How can an antibody grip a surface crowded with charge? The chosen site on this target, a DUF2442 domain-containing protein from Haloarculaceae, mixes acidic side chains and arginines with a few nonpolar groups. Charges give up water reluctantly, so a binder that covers them must offer suitable partners.

Target sequence: MRNRLDKEPGCHDVRVRPSRARPRSILARVTPSEFLGQGYAIDEATLTVRFSYPNAVDYEYYVIEWSEEERDLGIGWHQDEDHPDLGECHFQIDHAGQTVDRRSATFLNDHPLEVLETRLDQLRAVLPRIEWAEGAPTVPDDGLPPSE

Starting antibody Fv: VH: QVQLQQSDAELVKPGASVKISCKASGYDFTVSPMHWAKQKPEQGLEWIGYILALVGLIKYNEKFKGKATLTADKSSSTAYMQLNSLTSEDSAVYFCKRAGLRHWGQGTTLTVSS VL: DIQMTQSPASLSVSVGETVTITCRASENILFKLAWYQQKQGKSPQLLVYAAVFSADGVPSRFSGSGSGTQYSLKINSLQSEDFGSYYCQHTLTAPYTFGGGTRLEIK

Folding the sequences together gives this model.
């Protein structure tokens, strides 16, 4: 996980918490234009990656979230049981402390590195398509990866 | 460069109202919430609320509902906080602050005195 | 509402010492925490955002750590310009409550 983010274009200052021996959360500072390979509205973001392991064998839950402090924006995927009407995984946009979009997303039961690769690719597809014109930040339906 | 310029200090009588302004520049005012905080002498900071000018979304700390009214003018990139029915408990420094970032206004001192 | 409990309320320390200030949130705030320094008569200044990243221009002797509900600000090798008040604030969801503050005085 940490080594993968160290190699990601635009990711730097990668932090592991609580420790490298117990890596439950990984945070990185991101330069969006380098991560995306194109211009972007802000010049710094934070990527948070957390896998929860309720037993020694498998992860059960994860969060992979892009955060922009300057706009109070969060975008990411949550694999949990908190929204049963959306299934076990959902895509979420938070703005100004409000969840402004929450949609079902494909449940991924792969190795954590493959989950990370998939969600990073989807994040690169979503971020350039955020629209601000008529209210809360939105991503058009045709801008999201398929839920399957 | 981001700047937040607040209106000057106010000296007012109990029972009056006051309107404090915060003019923003150097960023898109409409998509970044503007927060307000209160600080009495030798007391900590209290979060009052925010306004998101893009859609007119306002959140208040319940403690300040009825006391504070937040508004914004998108065309001038200016946020306002009106404080009503002033008492000596309202004497404080009031700050505006851009969401989640290092940018604070310089503070507006309000003194409520007979 | 998320409550922030900051400790200690005050400290009297000498230049060169190491100081740790803690904030405890009533629930998981997912690293959405800022630390501020405030000098007498001035606006607060951001030291740390996202719990662990130092703001630009902040001396390296300041560092943020923690996860979940417990977070800390550490000041190594305290300098005379470091006295003042320190506040945490969670940035997860409204109300964005502050910690009660820590007054740092030079002994």

All structures and binding changes here are a computer model's predictions, not observations. Binder residues are marked heavy or light and numbered sequentially along each chain, without an antibody numbering scheme; unmarked residues are the target's.

## Step 1: light 53

Problem: Light Phe53, in CDR-L2, packs against Asp13, Arg15, Leu27, Ala28 and Arg29. Assume histidine takes its place. Is binding predicted to drop?

Solution: Yes, sharply, and the starting design remains the current lead. No reliable pose emerges. The smaller, more polar ring probably fits poorly against leucine and the arginines' hydrocarbon stems.

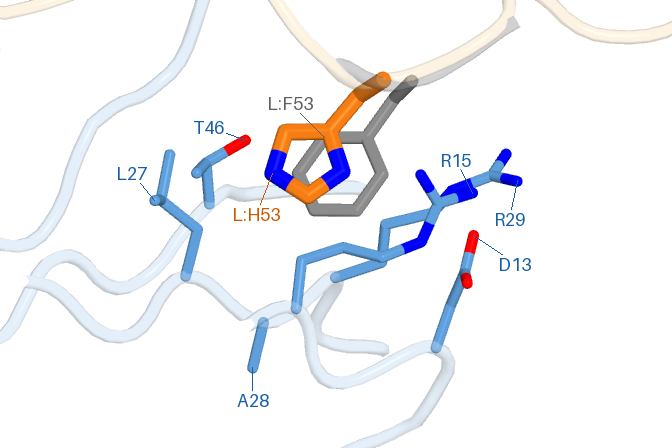
Histidine (orange) in place of light Phe53 (gray), overlaid on the earlier pose, with target Arg15, Leu27, Arg29 and neighbors in blue. Dashes in these pictures mark polar contacts in a single prediction; the discussion ignores those that don't recur across predictions.

## Step 2: light 94

Problem: Light Ala94, in CDR-L3, makes no lasting contact. With proline in its place, is the predicted hold tighter?

Solution: Seemingly yes, and this becomes the current lead. Proline packs against Gly97, while light Val52 reaches Leu27 and the light Gly64 backbone hydrogen-bonds to Arg17. The ring may steady the loop while adding contact surface.

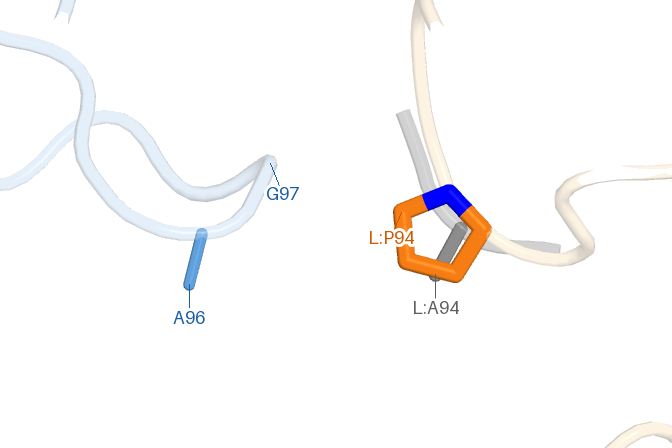
Proline in place of light Ala94, beside Ala96 and Gly97.

## Step 3: light 54

Problem: Light Ser54, in CDR-L2, only grazes Arg29. Compare aspartate in its place with the current lead: which is predicted to bind more tightly?

Solution: Neither, so serine stays. Aspartate also just brushes Arg29, apparently too distant for a salt bridge.

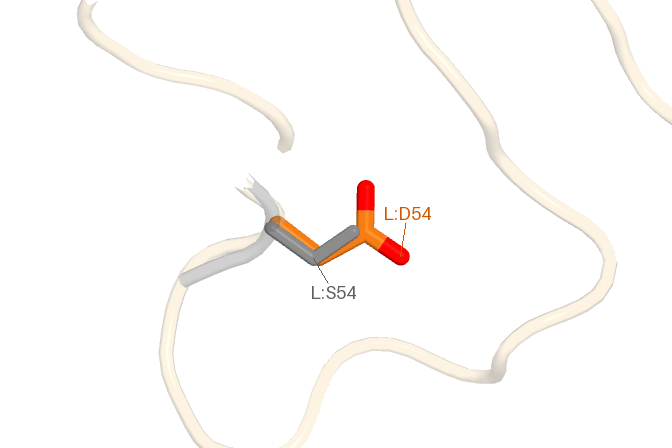
Aspartate in place of light Ser54, with no target residue close enough to draw.

## Step 4: heavy 32

Problem: Heavy Ser32, in CDR-H1, hydrogen-bonds to the Glu70 backbone. Make a call on isoleucine in its place: keep, cut or indifferent?

Solution: Cut; predicted binding worsens. Isoleucine packs against Arg71 but cannot supply serine's hydrogen bond. Its bulk may also shift the loop, since heavy Val31 loses Arg71 and Trp132, and heavy Pro33 loses Asp72.

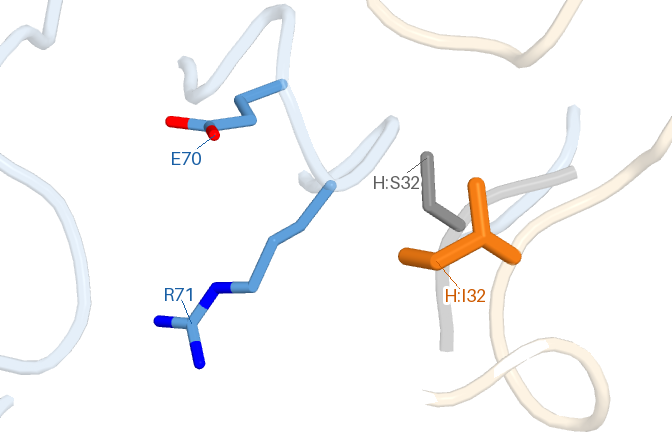
Isoleucine in place of heavy Ser32, near Glu70 and Arg71.

## Step 5: heavy 52

Problem: Heavy Leu52, in CDR-H2, rests against His95. Assume glycine takes its place. Is binding predicted to drop?

Solution: No, it is predicted to stay level, and leucine is retained. Glycine makes no steady contact, and heavy Pro33 and heavy Lys59 also lose packing, though heavy Leu54 reaches Glu134. Leucine evidently contributes little.

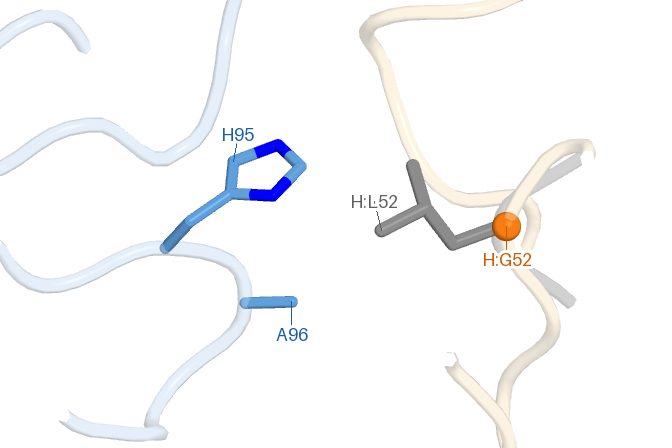
Glycine in place of heavy Leu52, near His95 and Ala96.

## Step 6: heavy 57 and light 53

Problem: Heavy Leu57, in CDR-H2, skims Gln98; light Phe53 fills its patch, which now includes Thr46. With isoleucine and tyrosine in their respective places, is the predicted hold tighter?

Solution: Seemingly not; it loosens greatly, and both are discarded. Isoleucine remains peripheral. Tyrosine keeps most of the packing and hydrogen-bonds to the backbones of Asp13, Leu27 and Ala28, but contacts vanish elsewhere, including heavy Arg98's bond to Glu70. Accommodating the hydroxyl may displace the binder, although neither mutation is tested alone.

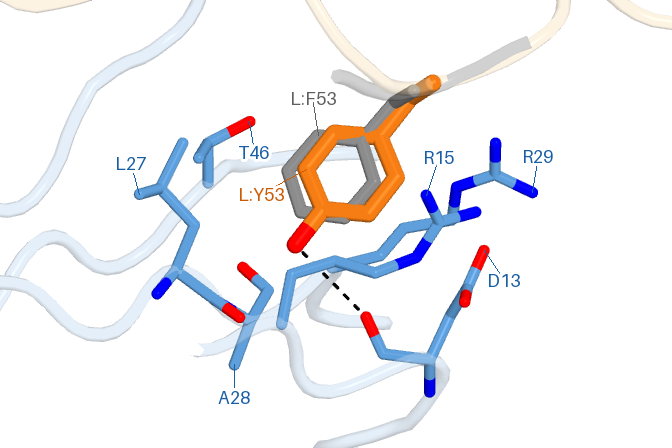
Tyrosine in place of light Phe53, among Asp13, Arg15, Leu27, Ala28, Arg29 and Thr46.

## Step 7: light 31 and 53

Problem: Light Phe31, in CDR-L1, lies against Arg17, Ser25 and Leu27, near light Phe53's patch. Put tryptophan in place of light Phe31 and glutamine in place of light Phe53. Does the variant or the current lead have the tighter predicted grip?

Solution: The current lead, by far, so it stands. The variant has no trustworthy pose. Losing the ring at light 53 could suffice, leaving tryptophan's effect unknown.

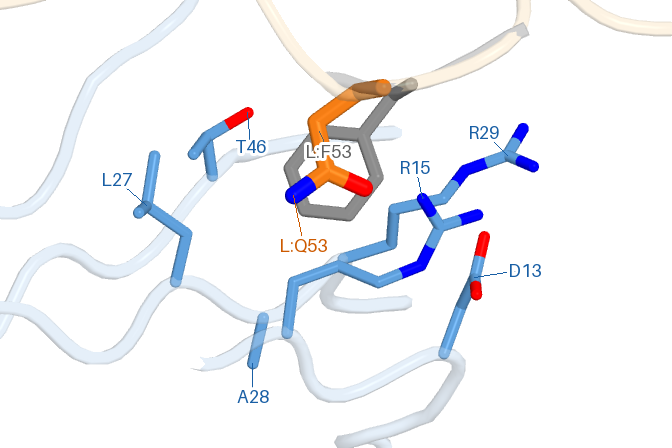
Glutamine in place of light Phe53, overlaid on the earlier pose near Arg15, Leu27 and Arg29.

## Step 8: heavy 31

Problem: Heavy Val31, in CDR-H1, packs against Arg71 and Trp132, and its backbone hydrogen-bonds to His95. Threonine in its place: keep, cut or indifferent?

Solution: Indifferent; predicted binding is flat, and valine stays. Threonine, similar in shape, preserves the His95 bond and Trp132 contact. The Arg71 packing seems dispensable.

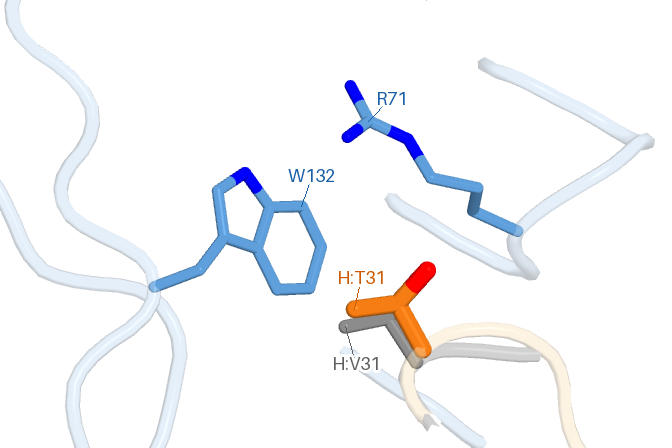
Threonine in place of heavy Val31, near Arg71 and Trp132.

## Step 9: heavy 54 and light 53

Problem: Heavy Leu54, in CDR-H2, lightly brushes Trp132, Ala133, Gly135 and Ala136; light Phe53 covers the Leu27 patch. Assume glutamate and leucine take their respective places. Is binding predicted to drop?

Solution: Yes, steeply; neither is kept. The model finds no convincing pose. Leucine may be a poor substitute for a flat ring, but glutamate, near Glu134, could share the blame.

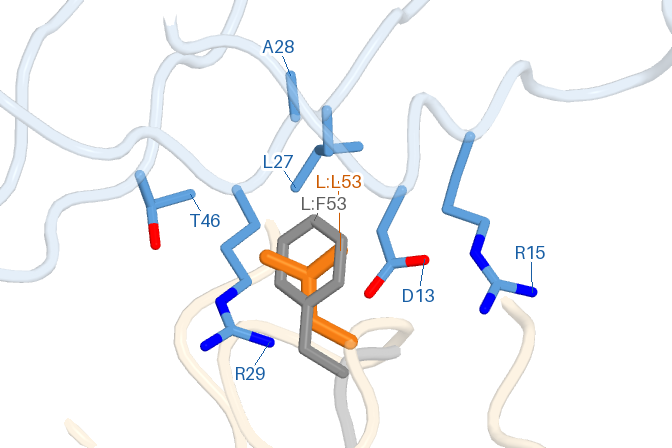
Leucine in place of light Phe53, with Arg15, Leu27, Arg29 and neighbors.

## Step 10: light 53

Problem: Light Phe53 packs against both Arg15 and Arg29. With glutamate in its place, is the predicted hold tighter?

Solution: Seemingly not; it is far weaker, so phenylalanine stays. The pose is again uncertain. Any attraction to the arginines probably cannot repay lost packing and a charge placed beside Leu27 and Asp13.

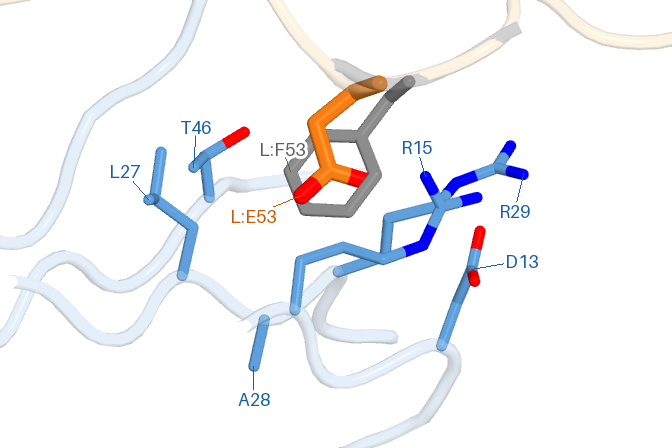
Glutamate in place of light Phe53, overlaid on the earlier pose near Asp13, Arg15, Leu27 and Arg29.

## Step 11: heavy 33 and 52

Problem: Heavy Pro33, in CDR-H1, contacts Asp72 and Ala96; heavy Leu52 contacts His95. With valine and phenylalanine in their respective places, is the variant or the current lead predicted to bind more tightly?

Solution: The variant, which becomes the current lead. Valine has the backbone NH that proline lacks, and forms a backbone hydrogen bond with Glu70. Both new residues pack against Arg71, and phenylalanine also meets Trp132. Heavy Ser32 now bonds to Glu70's side chain and heavy Tyr50 to Asp72, while heavy Val31 loses its hold. Either mutation, or both, could explain the gain.

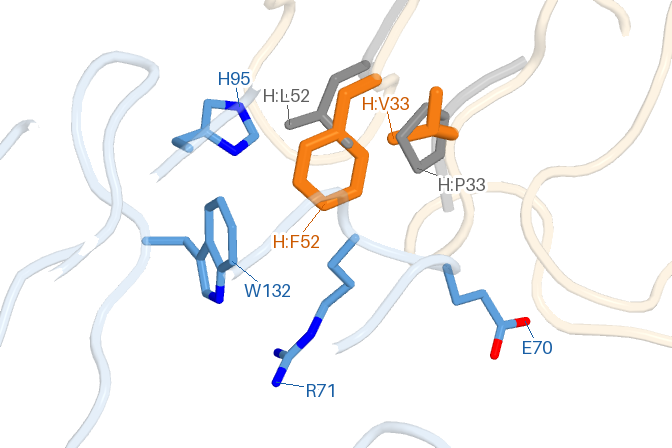
Valine and phenylalanine in place of heavy Pro33 and heavy Leu52, with the old binder overlaid on the new pose near Glu70, Arg71, His95 and Trp132.

## Step 12: heavy 31

Problem: Heavy Val31 now only grazes Ala41, Ile42, Glu70 and Arg71. Aspartate in its place: keep, cut or indifferent?

Solution: Indifferent; predicted binding is unchanged, and valine stays. Aspartate is equally detached, so its charge probably remains in water.

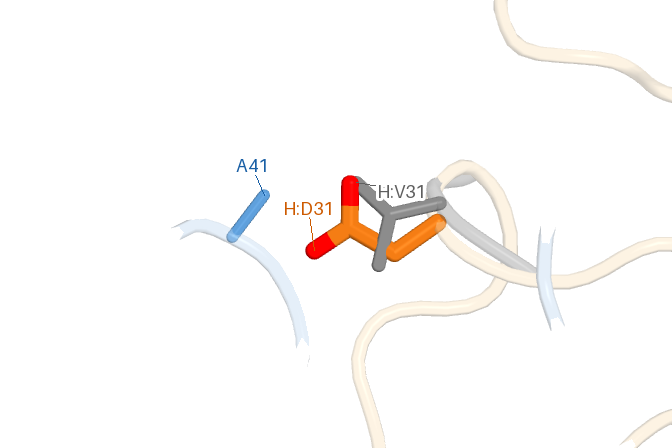
Aspartate in place of heavy Val31, near Ala41.

## Step 13: heavy 32

Problem: Heavy Ser32 hydrogen-bonds to Glu70 and packs against it. Assume aspartate takes its place. Is binding predicted to drop?

Solution: Yes, severely, so serine stays. Aspartate sits against Glu70, likely trading a hydrogen bond for repulsion between negative charges. Heavy Val33 also loses Arg71.

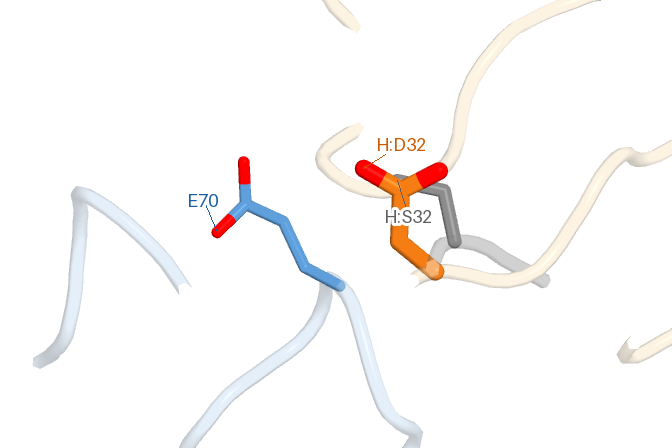
Aspartate in place of heavy Ser32, beside Glu70.

## Step 14: light 32

Problem: Light Lys32, in CDR-L1, forms a salt bridge with Glu65 and a hydrogen bond with Ser67. With serine in its place, is the predicted hold tighter?

Solution: Seemingly not; it loosens, and lysine stays. Serine engages neither partner, presumably lacking both the reach and the charge.

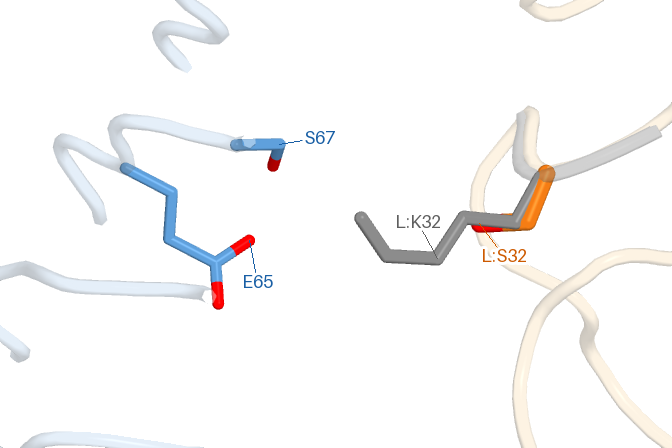
Serine in place of light Lys32, with Glu65 and Ser67.

## Step 15: heavy 55

Problem: Heavy Val55, in CDR-H2, packs against Trp132 and Gly135. Compare isoleucine in its place with the current lead: which is predicted to bind more tightly?

Solution: The isoleucine variant, now the current lead. It covers Trp132, Ala133 and Glu134 and makes a backbone hydrogen bond with Gly135. Heavy Phe52 gains His95 and heavy Lys59 gains Ala96, though heavy Leu57 leaves His95. The extra carbon probably improves the fit.

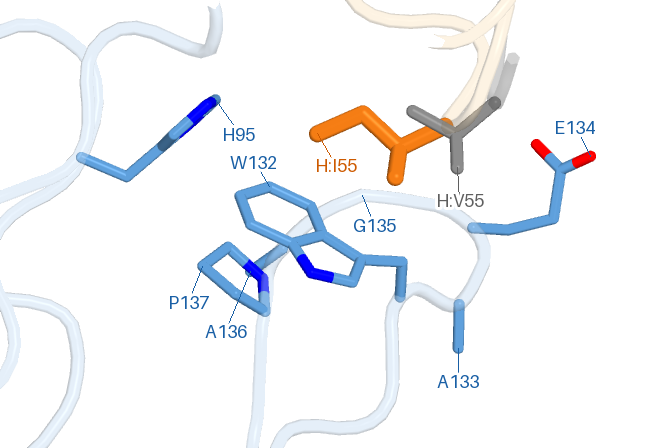
Isoleucine in place of heavy Val55, with His95 and the stretch from Trp132 to Pro137.

## Step 16: heavy 56 and 101

Problem: Heavy Gly56, in CDR-H2, has no stable contact; heavy Leu101, in CDR-H3, packs against Glu44. Aspartate and serine in their respective places: keep, cut or indifferent?

Solution: Indifferent; predicted binding is similar, and neither is adopted. Neither newcomer engages the target. Heavy Arg102 loses its salt bridge with Asp43, while heavy Ile55 gains packing on Gly135. The lost contacts may be minor or offset.

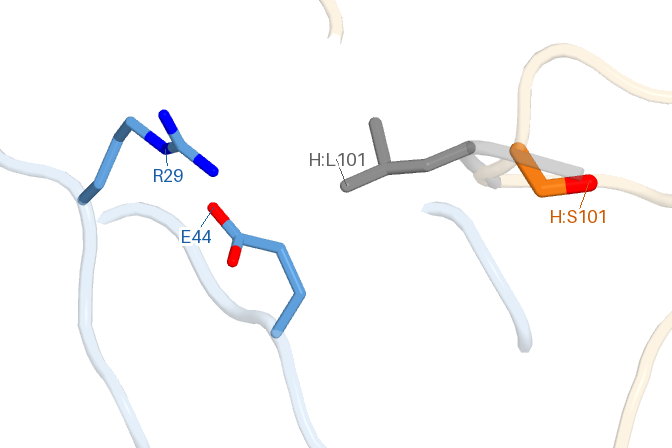
Serine in place of heavy Leu101, near Arg29 and Glu44.

## Step 17: heavy 55 and light 93

Problem: Heavy Ile55 lies along Trp132 to Gly135; light Thr93, in CDR-L3, skims Ala96 and Gly97. Assume arginine and asparagine take their respective places. Is binding predicted to drop?

Solution: Yes, and both are rejected. Arginine packs along Glu134 to Ala136, giving up Trp132 and the backbone bond, while asparagine meets Gly97. Heavy Tyr50 and heavy Gly100 gain hydrogen bonds, but heavy Ser32 and heavy Val33 lose theirs to Glu70. That shift may explain the decline; the two mutations cannot be separated.

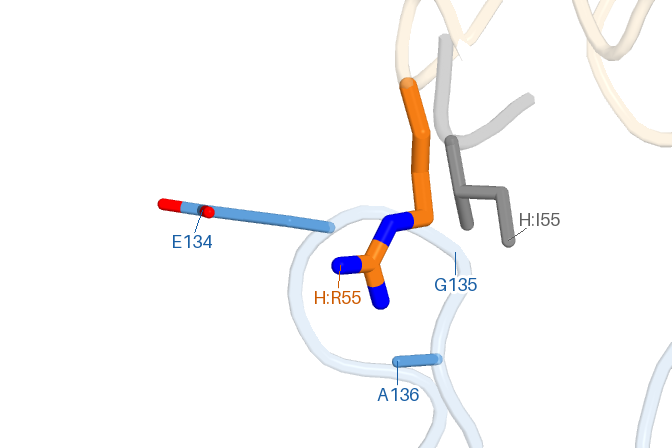
Arginine in place of heavy Ile55, with the old binder overlaid on the new pose near Glu134, Gly135 and Ala136.

## What this target wants

The best design is the step 15 variant, carrying light Pro94, heavy Val33, heavy Phe52 and heavy Ile55. It is predicted to bind far better than the start, with a confidently modelled interface.

Final sequence: VH: QVQLQQSDAELVKPGASVKISCKASGYDFTVSVMHWAKQKPEQGLEWIGYIFALIGLIKYNEKFKGKATLTADKSSSTAYMQLNSLTSEDSAVYFCKRAGLRHWGQGTTLTVSS VL: DIQMTQSPASLSVSVGETVTITCRASENILFKLAWYQQKQGKSPQLLVYAAVFSADGVPSRFSGSGSGTQYSLKINSLQSEDFGSYYCQHTLTPPYTFGGGTRLEIK

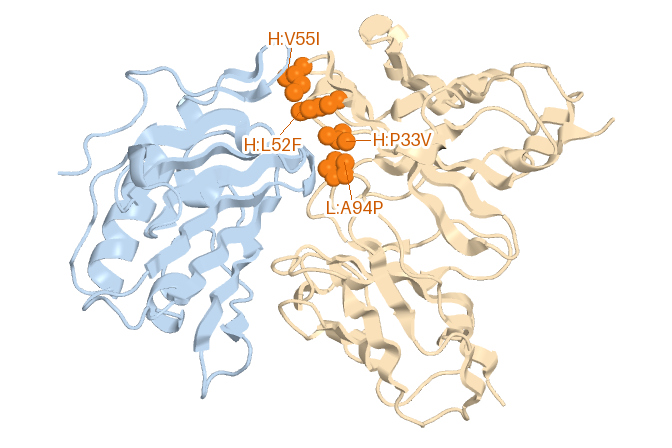
The final complex, with the target pale blue, the binder pale orange and mutated side chains as orange spheres.

On the light chain, the predictions favor phenylalanine at 53 against Leu27 and the flanking arginines; every variant replacing it fares far worse. They also favor a long, positive side chain at 32 for Glu65, and proline at 94 beside Ala96 and Gly97.

On the heavy chain, they favor a small hydrogen-bond donor at 32 for Glu70, valine at 33 together with phenylalanine at 52 around Arg71, and nonpolar isoleucine at 55 against Trp132. Heavy 31 and light 54 tolerate the changes tried, without benefit.

The predictions argue against bulk or negative charge at heavy 32, shortening light Lys32, and trading close packing for a charge merely because an opposite charge lies nearby.